Nanobody variants against a bacterial NIPSNAP domain-containing protein

A glutamate projecting from an acidic helix is the landmark of this site on a bacterial NIPSNAP domain-containing protein. The starting nanobody lays its CDR2 loop over it, while CDR3 reaches a neighbouring patch of aromatic residues and arginines. All structures and outcomes here are computed, and statements about binding describe predicted interface quality without experimental support.

Target sequence: MIAQLRTYTINKGMMDDWLKVFREDIVPLCRSMGIGVESAWVNDEGTQFTWIRTFEDAEDIERKEAAMYGSEWWDENVTMVRSHLAHREFTVVNPVEFE

Starting nanobody: QVQLVETGGGLVQPGGSLRLSCTASGFTSNLPIMNWVRQAPGKGLEWLSGIYHILGYTYYADSVKGRFTISRDNAKNTLYLQMNSLQPDDTAVYFCAKGLFFFRDDDNPLEALDYWGQGTQVTVSS

Folding the sequences together gives this model.
């Protein structure tokens, strides 16, 4: 298992709107492609949104991203999605087991 | 240090062909996507094509689809752009570029590009 730890800076006043898009559109889209959605967090200031999506390996990232970003939904909605986001960054992370 | 170096530019007649190369070094990213971008004289940047590192999925701008072919040789860390049926409007500086995000993860693919080569000049003229 491999994951992307993604952090978005949300445009001022748009966090509630973004959370609705995330819950109603982004999460179902990811899961329909077999992309795991593990957790999502908002910073105390209400300006940044961090979430983790999971894949089997680096090849699986390429396969599932090609499918998701090539989808009709994404083609029709990417501008709406991006309109909430001032900045995006991510890093690829590996799981650490603990008990 | 991350470096991208383009070669293979030059002067070619209309209808001719040219193959550009881009050698990458210093990259340790798990998900590199390599891209070709051009800038014609007095014009803005135009994204042309991109390729995934592992599975090799390819993408093209409509302006070059069918004429240009992106490919890679991962053993040599080299990206190629085969350009066929060149016309004077293809005259530009050609850059290879790399970003963390897929160009389709954004409605403006150029904003996804973080690392750029120096460029190589292609001139299509009689």
């Amino acid at each position: 298992m491999i994951a992307q730890l993604r952090t978005y800076t949300i445009n001022k006043g748009m966090m509630d709107d973004w959370l609705k898009v995330f819950r109603e559109d982004i999460v179902p889209l990811c899961r329909s492609m077999g992309i795991g959605v593990e957790s999502a967090w908002v910073n105390d200031e209400g300006t940044q949104f961090t979430w983790i999506r999971t894949f089997e390996d680096a090849e699986d990232i390429e396969r599932k991203e090609a499918a998701m970003y090539g989808s009709e939904w994404w083609d029709e909605n990417v501008t709406m999605v991006r309109s909430h986001l001032a900045h995006r960054e991510f890093t690829v992370v590996n799981p650490v087991e603990f008990e | 240090q991350v470096q991208l170096v383009e070669t293979g530019g030059g002067l070619v007649q209309p209808g001719g062909s040219l193959r550009l190369s881009c050698t990458a070094s210093g990259f340790t990213s798990n998900l590199p996507i390599m891209n070709w971008v051009r800038q014609a004289p007095g014009k803005g940047l135009e994204w042309l094509s991109g390729i995934y590192h592992i599975l090799g999925y390819t993408y093209y701008a409509d302006s070059v689809k069918g004429r240009f072919t992106i490919s890679r040789d991962n053993a040599k860390n080299t990206l190629y752009l085969q350009m066929n049926s060149l016309q004077p409007d293809d005259t530009a500086v050609y850059f290879c570029a790399k970003g963390l995000f897929f160009f389709r993860d954004d409605d403006n693919p150029l904003e996804a590009l973080d690392y750029w080569g120096q460029g190589t000049q292609v001139t299509v003229s009689s």

Residues are numbered sequentially along each chain, without an antibody numbering scheme. Each round mutates the template, meaning the best binder so far, and is judged against it.

Round 1 changes tyrosine 52 to arginine in CDR2, where the tyrosine rests against target Glu62. Predicted binding is improved, and the variant becomes the template. Arg52 keeps that contact and adds a salt bridge to target Glu65, while binder Leu31 now meets target Ala58. A positive charge beside an acidic helix is the likely benefit.

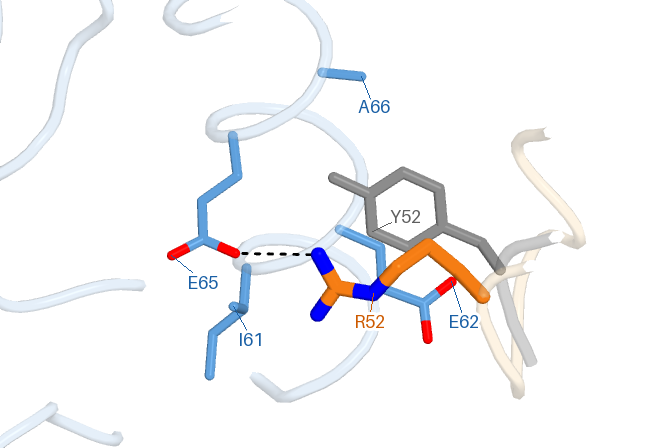
Tyrosine 52 to arginine near target Glu62 and Glu65, with the old side chain gray, the new one orange and target residues blue. Dashes in these pictures mark polar contacts in a single prediction; a bond that most other predictions lack is treated as absent in the text.

Round 2 combines arginine 52 to isoleucine with phenylalanine 101 to tyrosine. The arginine engages target Glu62 and Glu65, and the CDR3 phenylalanine lies along target strand residues Arg88, Glu89 and Phe90. Predicted binding is greatly reduced, and the binder cannot be placed reliably. The lost salt bridge or the added hydroxyl could be responsible.

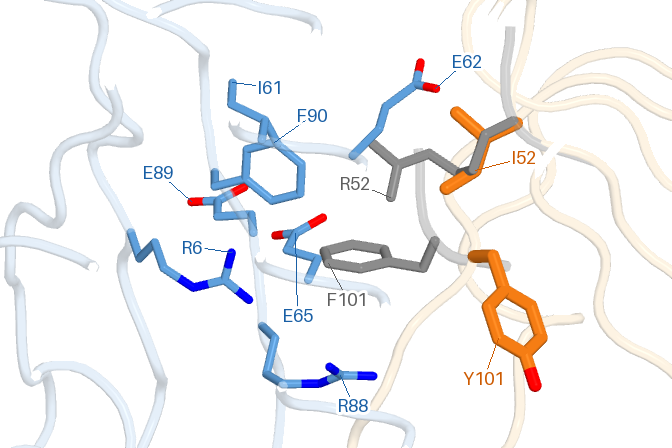
Arginine 52 to isoleucine and phenylalanine 101 to tyrosine, overlaid on the template pose near target Glu62, Glu65 and Phe90.

Round 3 changes phenylalanine 101 to histidine, against the same strand. The mutation is predicted to be tolerated, with binding about unchanged, and is not carried forward. His101 still touches target Arg88 and Phe90, though not Glu89, so a smaller, more polar ring appears to suffice.

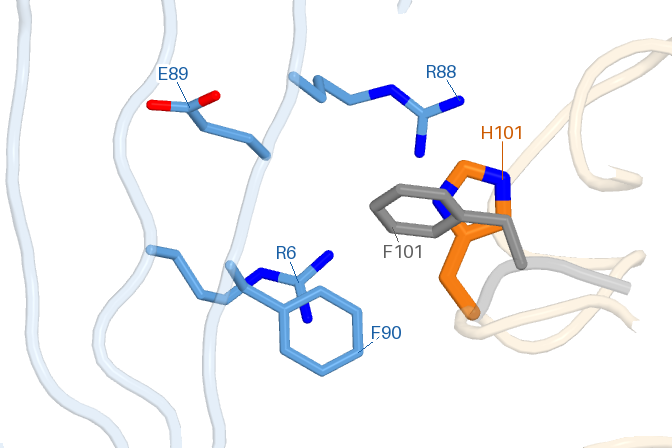
Phenylalanine 101 to histidine beside target Arg88, Glu89 and Phe90.

Round 4 introduces proline 32 to glycine in CDR1, with phenylalanine 101 to histidine and aspartate 106 to phenylalanine in CDR3. The proline has no lasting target contact, Phe101 lies on the strand, and the aspartate pairs with target Arg82. Predicted binding is greatly improved, and all three mutations enter the template.

His101 now hydrogen-bonds to the backbone of target Phe90 and sits against Phe90 and Thr91. Binder Phe106 also meets Phe90, and its backbone bonds to target Arg82, while Gly32 only grazes target Glu62. Elsewhere, binder Leu31 reaches target Val92 and binder Phe102 reaches target Glu65, although binder Leu100 leaves Phe90. Since the histidine alone makes little difference, the gain plausibly involves the new aromatic packing, a more flexible CDR1, or the mutations acting together.

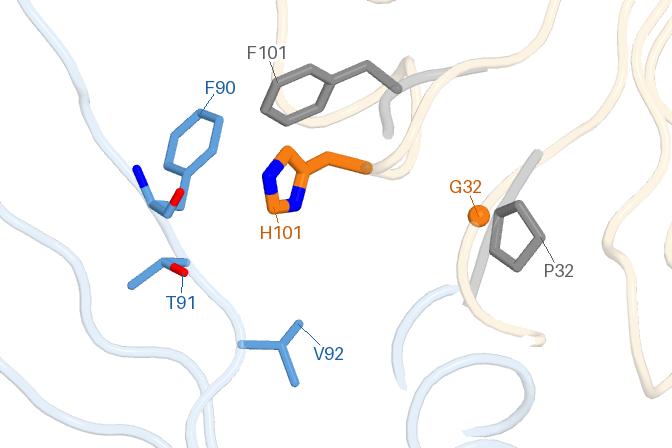
Phenylalanine 101 to histidine and proline 32 to glycine near target Phe90, Thr91 and Val92, with the old binder overlaid on the new pose.

Round 5 changes arginine 52 to threonine, phenylalanine 102 to tyrosine and arginine 104 to phenylalanine. Arg52 pairs with target Glu65, Phe102 lies against target Glu65 and Tyr69, and Arg104 both touches Tyr69 and hydrogen-bonds to its backbone. The set is predicted to be damaging. Thr52 trades the salt bridge for a hydrogen bond to target Glu62, Tyr102 moves off Tyr69 toward target Ile61 and Glu62, and Phe104 lacks the bond to Tyr69. Binder Asp105 also stops packing there, suggesting a looser hold on that tyrosine.

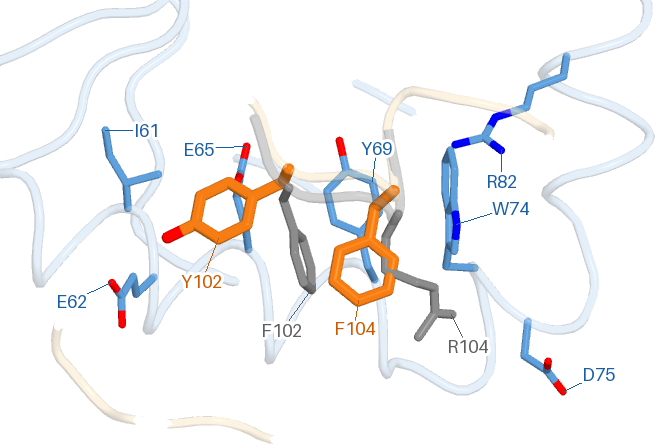
Phenylalanine 102 to tyrosine and arginine 104 to phenylalanine near target Glu65, Tyr69 and Arg82.

Round 6 mutates leucine 31 to tyrosine in CDR1, where the leucine touches target Ala58 and Val92. Predicted binding is reduced. The tyrosine gains hydrogen bonds to target Gln4 and Glu65 and contacts Ile61 and Phe90, but binder Phe106 loses its place against Phe90. The larger ring may displace packing that is worth more than the contacts it adds.

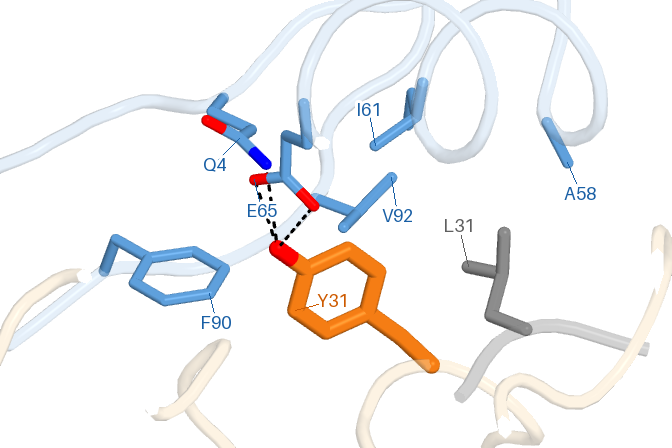
Leucine 31 to tyrosine among target Gln4, Ala58, Glu65, Phe90 and Val92.

Round 7 changes leucine 55 to arginine. This CDR2 leucine covers target Glu59, Glu62 and Arg63, and its backbone bonds to Glu62. The mutation is predicted to be severely damaging, leaving no dependable model of the complex. Although the helix is acidic overall, this spot may favor a nonpolar group against the stems of its side chains, and target Arg63 could repel a positive charge.

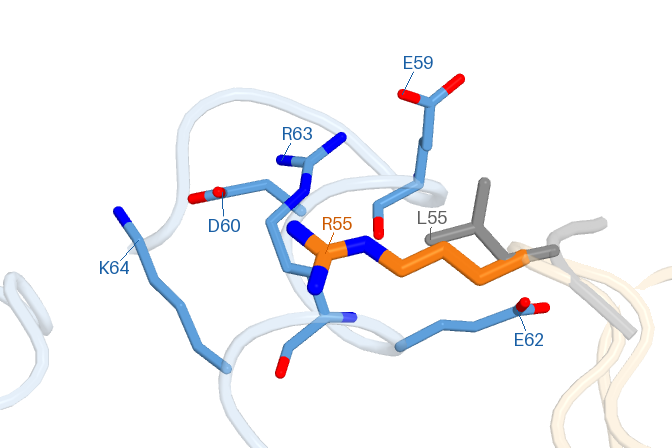
Leucine 55 to arginine, overlaid on the template pose beside target Glu59, Glu62 and Arg63.

Round 8 applies phenylalanine 102 to tyrosine and arginine 104 to phenylalanine, both at contacts with target Tyr69, while retaining binder Arg52. Predicted binding is reduced, so this pair is unfavorable even without the threonine of round 5. Tyr102 keeps the same partners as the phenylalanine, but Phe104 loses both the packing and the hydrogen bond to Tyr69. That loss is a plausible cause, though the two mutations are not separated.

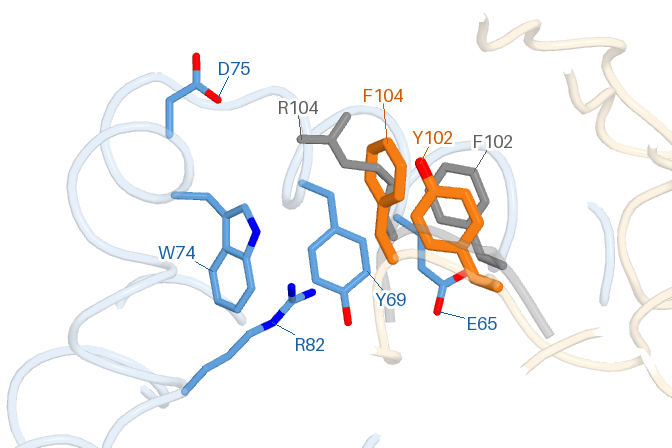
Phenylalanine 102 to tyrosine and arginine 104 to phenylalanine beside target Glu65, Tyr69 and Trp74.

Round 9 changes arginine 52 to serine and leucine 55 to serine, at two positions that flank target Glu62. A large reduction in predicted binding follows, and the binder's placement becomes uncertain. Serine is probably too short to replace either the salt bridge to target Glu65 or the leucine's cover over the helix.

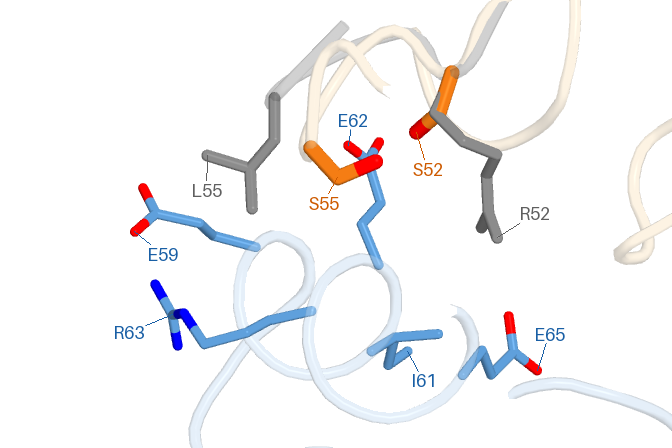
Arginine 52 to serine and leucine 55 to serine, overlaid on the template pose near target Glu59, Glu62, Arg63 and Glu65.

Round 10 brings together arginine 52 to serine, phenylalanine 102 to methionine and arginine 104 to asparagine. Between them, the original side chains contact target Glu62, Glu65 and Tyr69. The combination is predicted to be damaging. Ser52 hydrogen-bonds to Glu62 but has no salt bridge, Met102 touches only Glu65, and Asn104 rests on Tyr69 without bonding to its backbone. Weaker engagement of Tyr69 may again contribute.

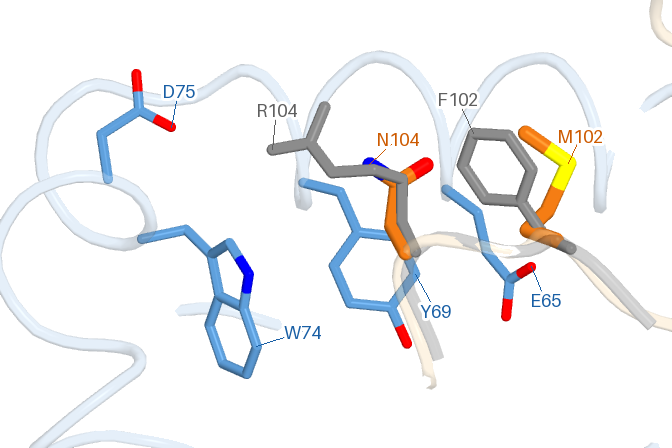
Phenylalanine 102 to methionine and arginine 104 to asparagine near target Glu65 and Tyr69.

Round 11 changes leucine 55 to methionine, phenylalanine 102 to aspartate and aspartate 105 to glutamine. Leu55 and Phe102 lie along the helix, while Asp105 forms a salt bridge with target Arg6, hydrogen-bonds to target Tyr69 and touches target Phe90. Predicted binding is reduced. Met55 no longer meets target Arg63, Asp102 puts a negative charge near target Glu65, and Gln105 holds Arg6 by a hydrogen bond alone. The hydrogen bonds of binder His101 and Arg104 also rearrange. Poorer charge matching is a reasonable explanation, but no single mutation can be blamed.

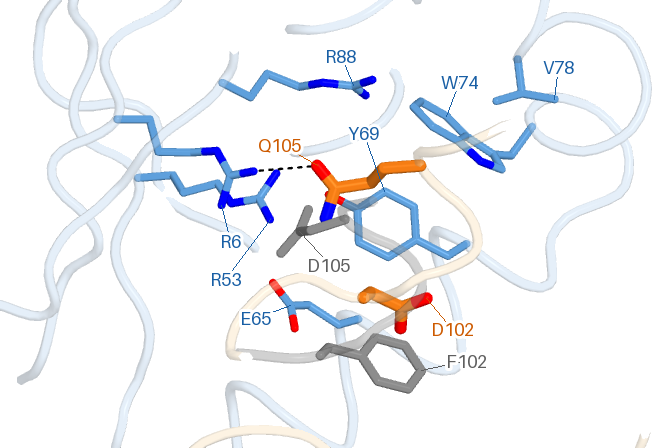
Phenylalanine 102 to aspartate and aspartate 105 to glutamine among target Arg6, Glu65, Tyr69 and Arg88.

Round 12 mutates phenylalanine 102 to arginine, replacing the ring that lies against target Glu65 and Tyr69. This is predicted to be damaging. The arginine forms no salt bridge with Glu65 and merely brushes target Phe90. Binder His101 loses its hydrogen bond to Phe90, and binder Asp105 and Phe106 lose their packing there, which suggests that Phe102 helps position the whole CDR3 loop.

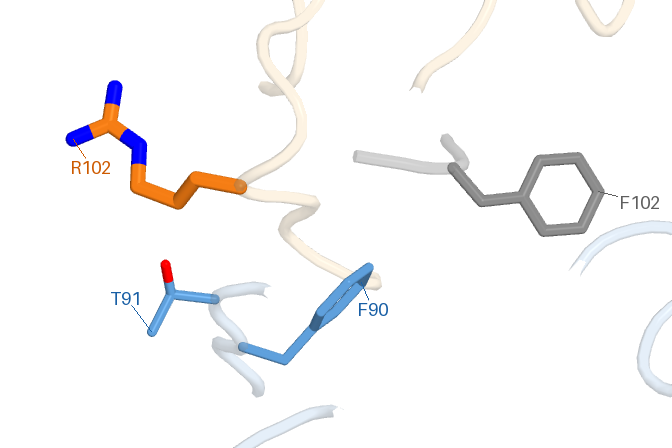
Phenylalanine 102 to arginine near target Phe90 and Thr91, with the old binder overlaid on the new pose.

Round 13 changes aspartate 107 to glutamate in CDR3, where the aspartate forms salt bridges with target Arg82 and Arg88. Predicted binding is reduced even though the charge is conserved. Glu107 touches Arg82 but makes neither bridge, probably because the extra methylene carries its carboxylate out of position.

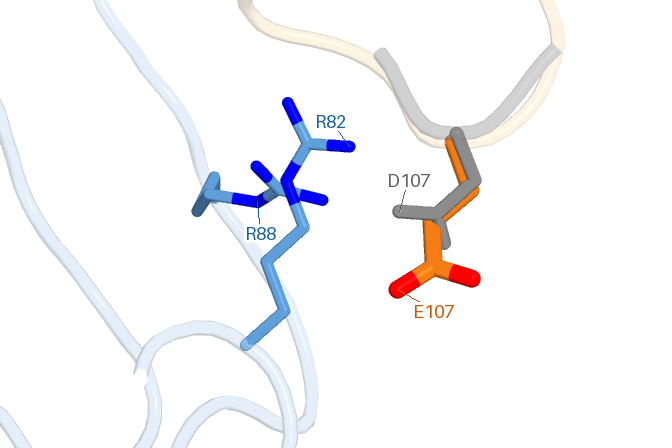
Aspartate 107 to glutamate beside target Arg82 and Arg88.

Round 14 pairs the same aspartate 107 to glutamate mutation with histidine 101 to leucine, at the contact with target Phe90 and Thr91. The pair is predicted to be damaging. Leu101 still touches Phe90 but gives up Thr91 and the hydrogen bond. Glu107 bonds to target Thr79 and again lacks its salt bridges, which could account for the result without any help from the leucine.

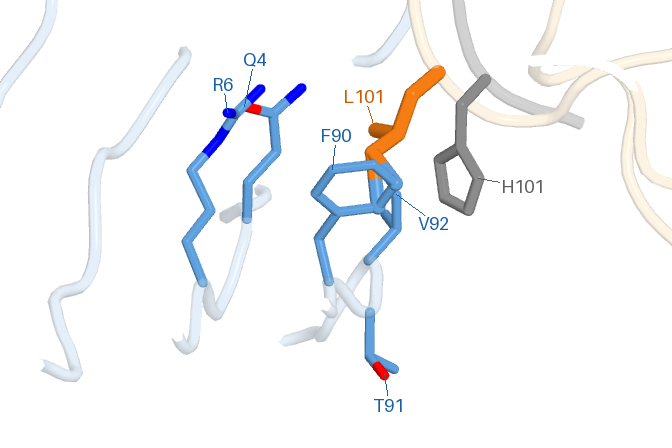
Histidine 101 to leucine beside target Phe90, Thr91 and Val92.

Round 15 changes asparagine 30 to lysine, arginine 52 to lysine and isoleucine 54 to tyrosine. The CDR1 asparagine lightly contacts target Ala58 and Glu62, the arginine pairs with target Glu65, and the CDR2 isoleucine covers target Ala58, Glu59 and Glu62. Predicted binding is reduced. Lys30 finds no stable partner, Lys52 touches Glu62 without bridging to Glu65, and Tyr54 keeps the isoleucine's contacts. The cost may come from losing the salt bridge with no polar bond in its place.

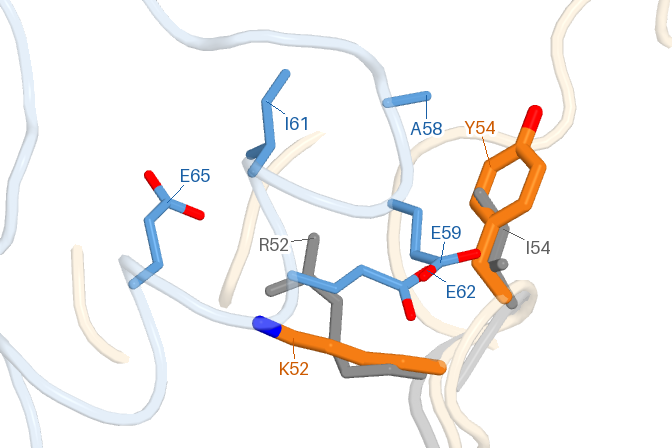
Arginine 52 to lysine and isoleucine 54 to tyrosine along target Ala58, Glu59, Glu62 and Glu65.

Round 16 combines arginine 52 to threonine, histidine 101 to leucine and phenylalanine 102 to tyrosine, at contacts with target Glu65, Phe90 and Tyr69, respectively. These mutations are together predicted to be damaging. Thr52 exchanges the salt bridge for a hydrogen bond to target Glu62, Tyr102 keeps the existing contacts, and Leu101 cannot bond to the Phe90 backbone. That missing bond may matter, as may the hydroxyl at position 102, which is shared with rounds 5 and 8.

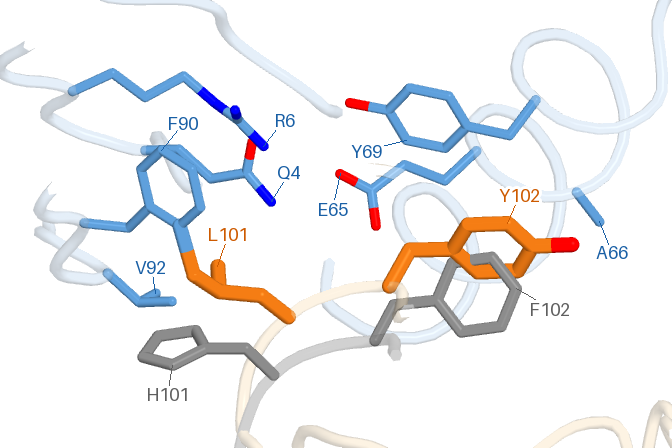
Histidine 101 to leucine and phenylalanine 102 to tyrosine near target Glu65, Tyr69 and Phe90.

Round 17 changes arginine 52 to threonine and isoleucine 54 to phenylalanine. The arginine contacts target Glu62 and Glu65, and the isoleucine lies over target Ala58, Glu59 and Glu62. The pair is predicted to be advantageous, and both join the template. Thr52 hydrogen-bonds to Glu62, and Phe54 has the same partners as the isoleucine. A broader ring may cover the helix better while the new bond offsets the lost salt bridge, but the contacts do not establish which mutation brings the gain.

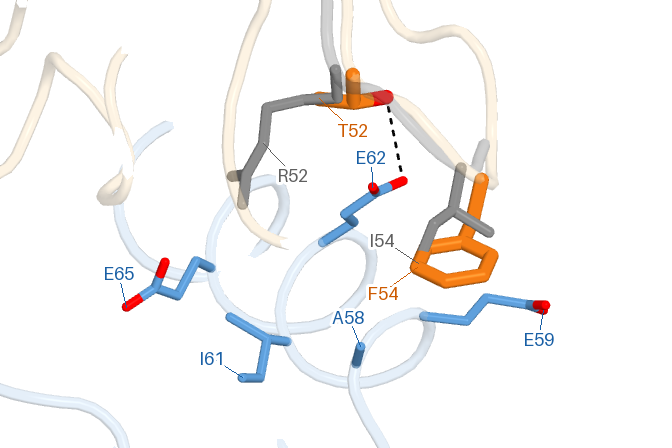
Arginine 52 to threonine and isoleucine 54 to phenylalanine along target Ala58, Glu59, Glu62 and Glu65.

Round 18 mutates aspartate 105 to lysine. The aspartate sits close to the like charge of target Glu65, pairs with target Arg6, and contacts target Tyr69, Arg88 and Phe90. Predicted binding is sharply reduced. Lys105 makes only glancing contact with target Asp75, Val78 and Arg82, and binder Phe106 shifts from target Phe90 to Val78. Repulsion by the target's arginines probably outweighs any relief near Glu65.

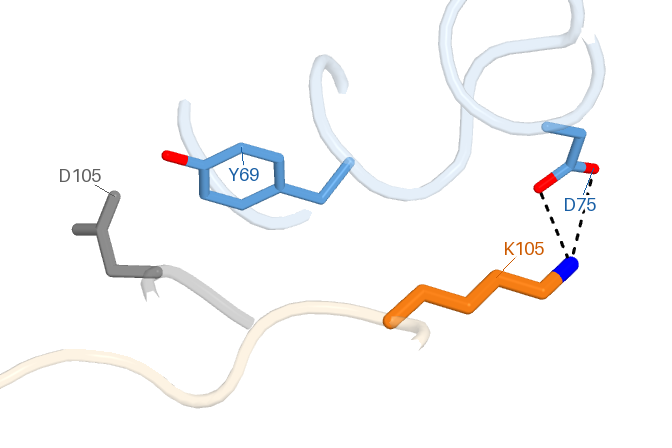
Aspartate 105 to lysine near target Tyr69 and Asp75, with the old binder overlaid on the new pose.

The best design overall is the variant from round 17, with a confidently modelled interface and greatly improved predicted binding relative to the start. It differs from the start by Gly32, Thr52, Phe54, His101 and Phe106.

Best nanobody: QVQLVETGGGLVQPGGSLRLSCTASGFTSNLGIMNWVRQAPGKGLEWLSGITHFLGYTYYADSVKGRFTISRDNAKNTLYLQMNSLQPDDTAVYFCAKGLHFFRDFDNPLEALDYWGQGTQVTVSS

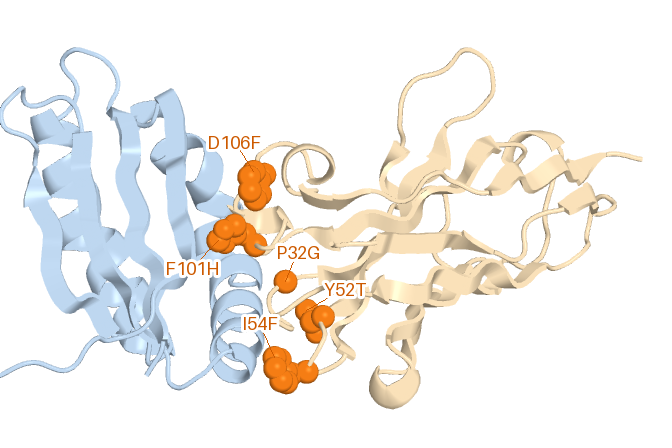
The whole final complex, with the target pale blue, the binder pale orange and side chains that differ from the start as orange spheres.

On the acidic helix, the predictions favor a CDR2 that grips target Glu62 through the backbone of binder residues 53 to 55, with nonpolar side chains at 54 and 55, here phenylalanine and leucine. Binder position 52 does best with a polar link to the helix, either arginine to target Glu65 or, alongside Phe54, threonine to target Glu62. In CDR1, leucine at 31 suits target Ala58 and Val92 better than tyrosine does.

In CDR3, the predictions favor His101 and Phe106 against target Phe90, an arrangement that arrives together with Gly32, and Phe102 and Arg104 against target Tyr69. They also favor short acidic side chains facing the target's arginines, with binder Asp105 at Arg6 and binder Asp107 at Arg82 and Arg88. They weigh against arginine at binder position 55, serines at both 52 and 55, charge at 102, lysine at 105 and a longer acid at 107. Throughout, predicted binding depends more on how each side chain fits its immediate neighbours than on the overall charge of a surface or the addition of contacts.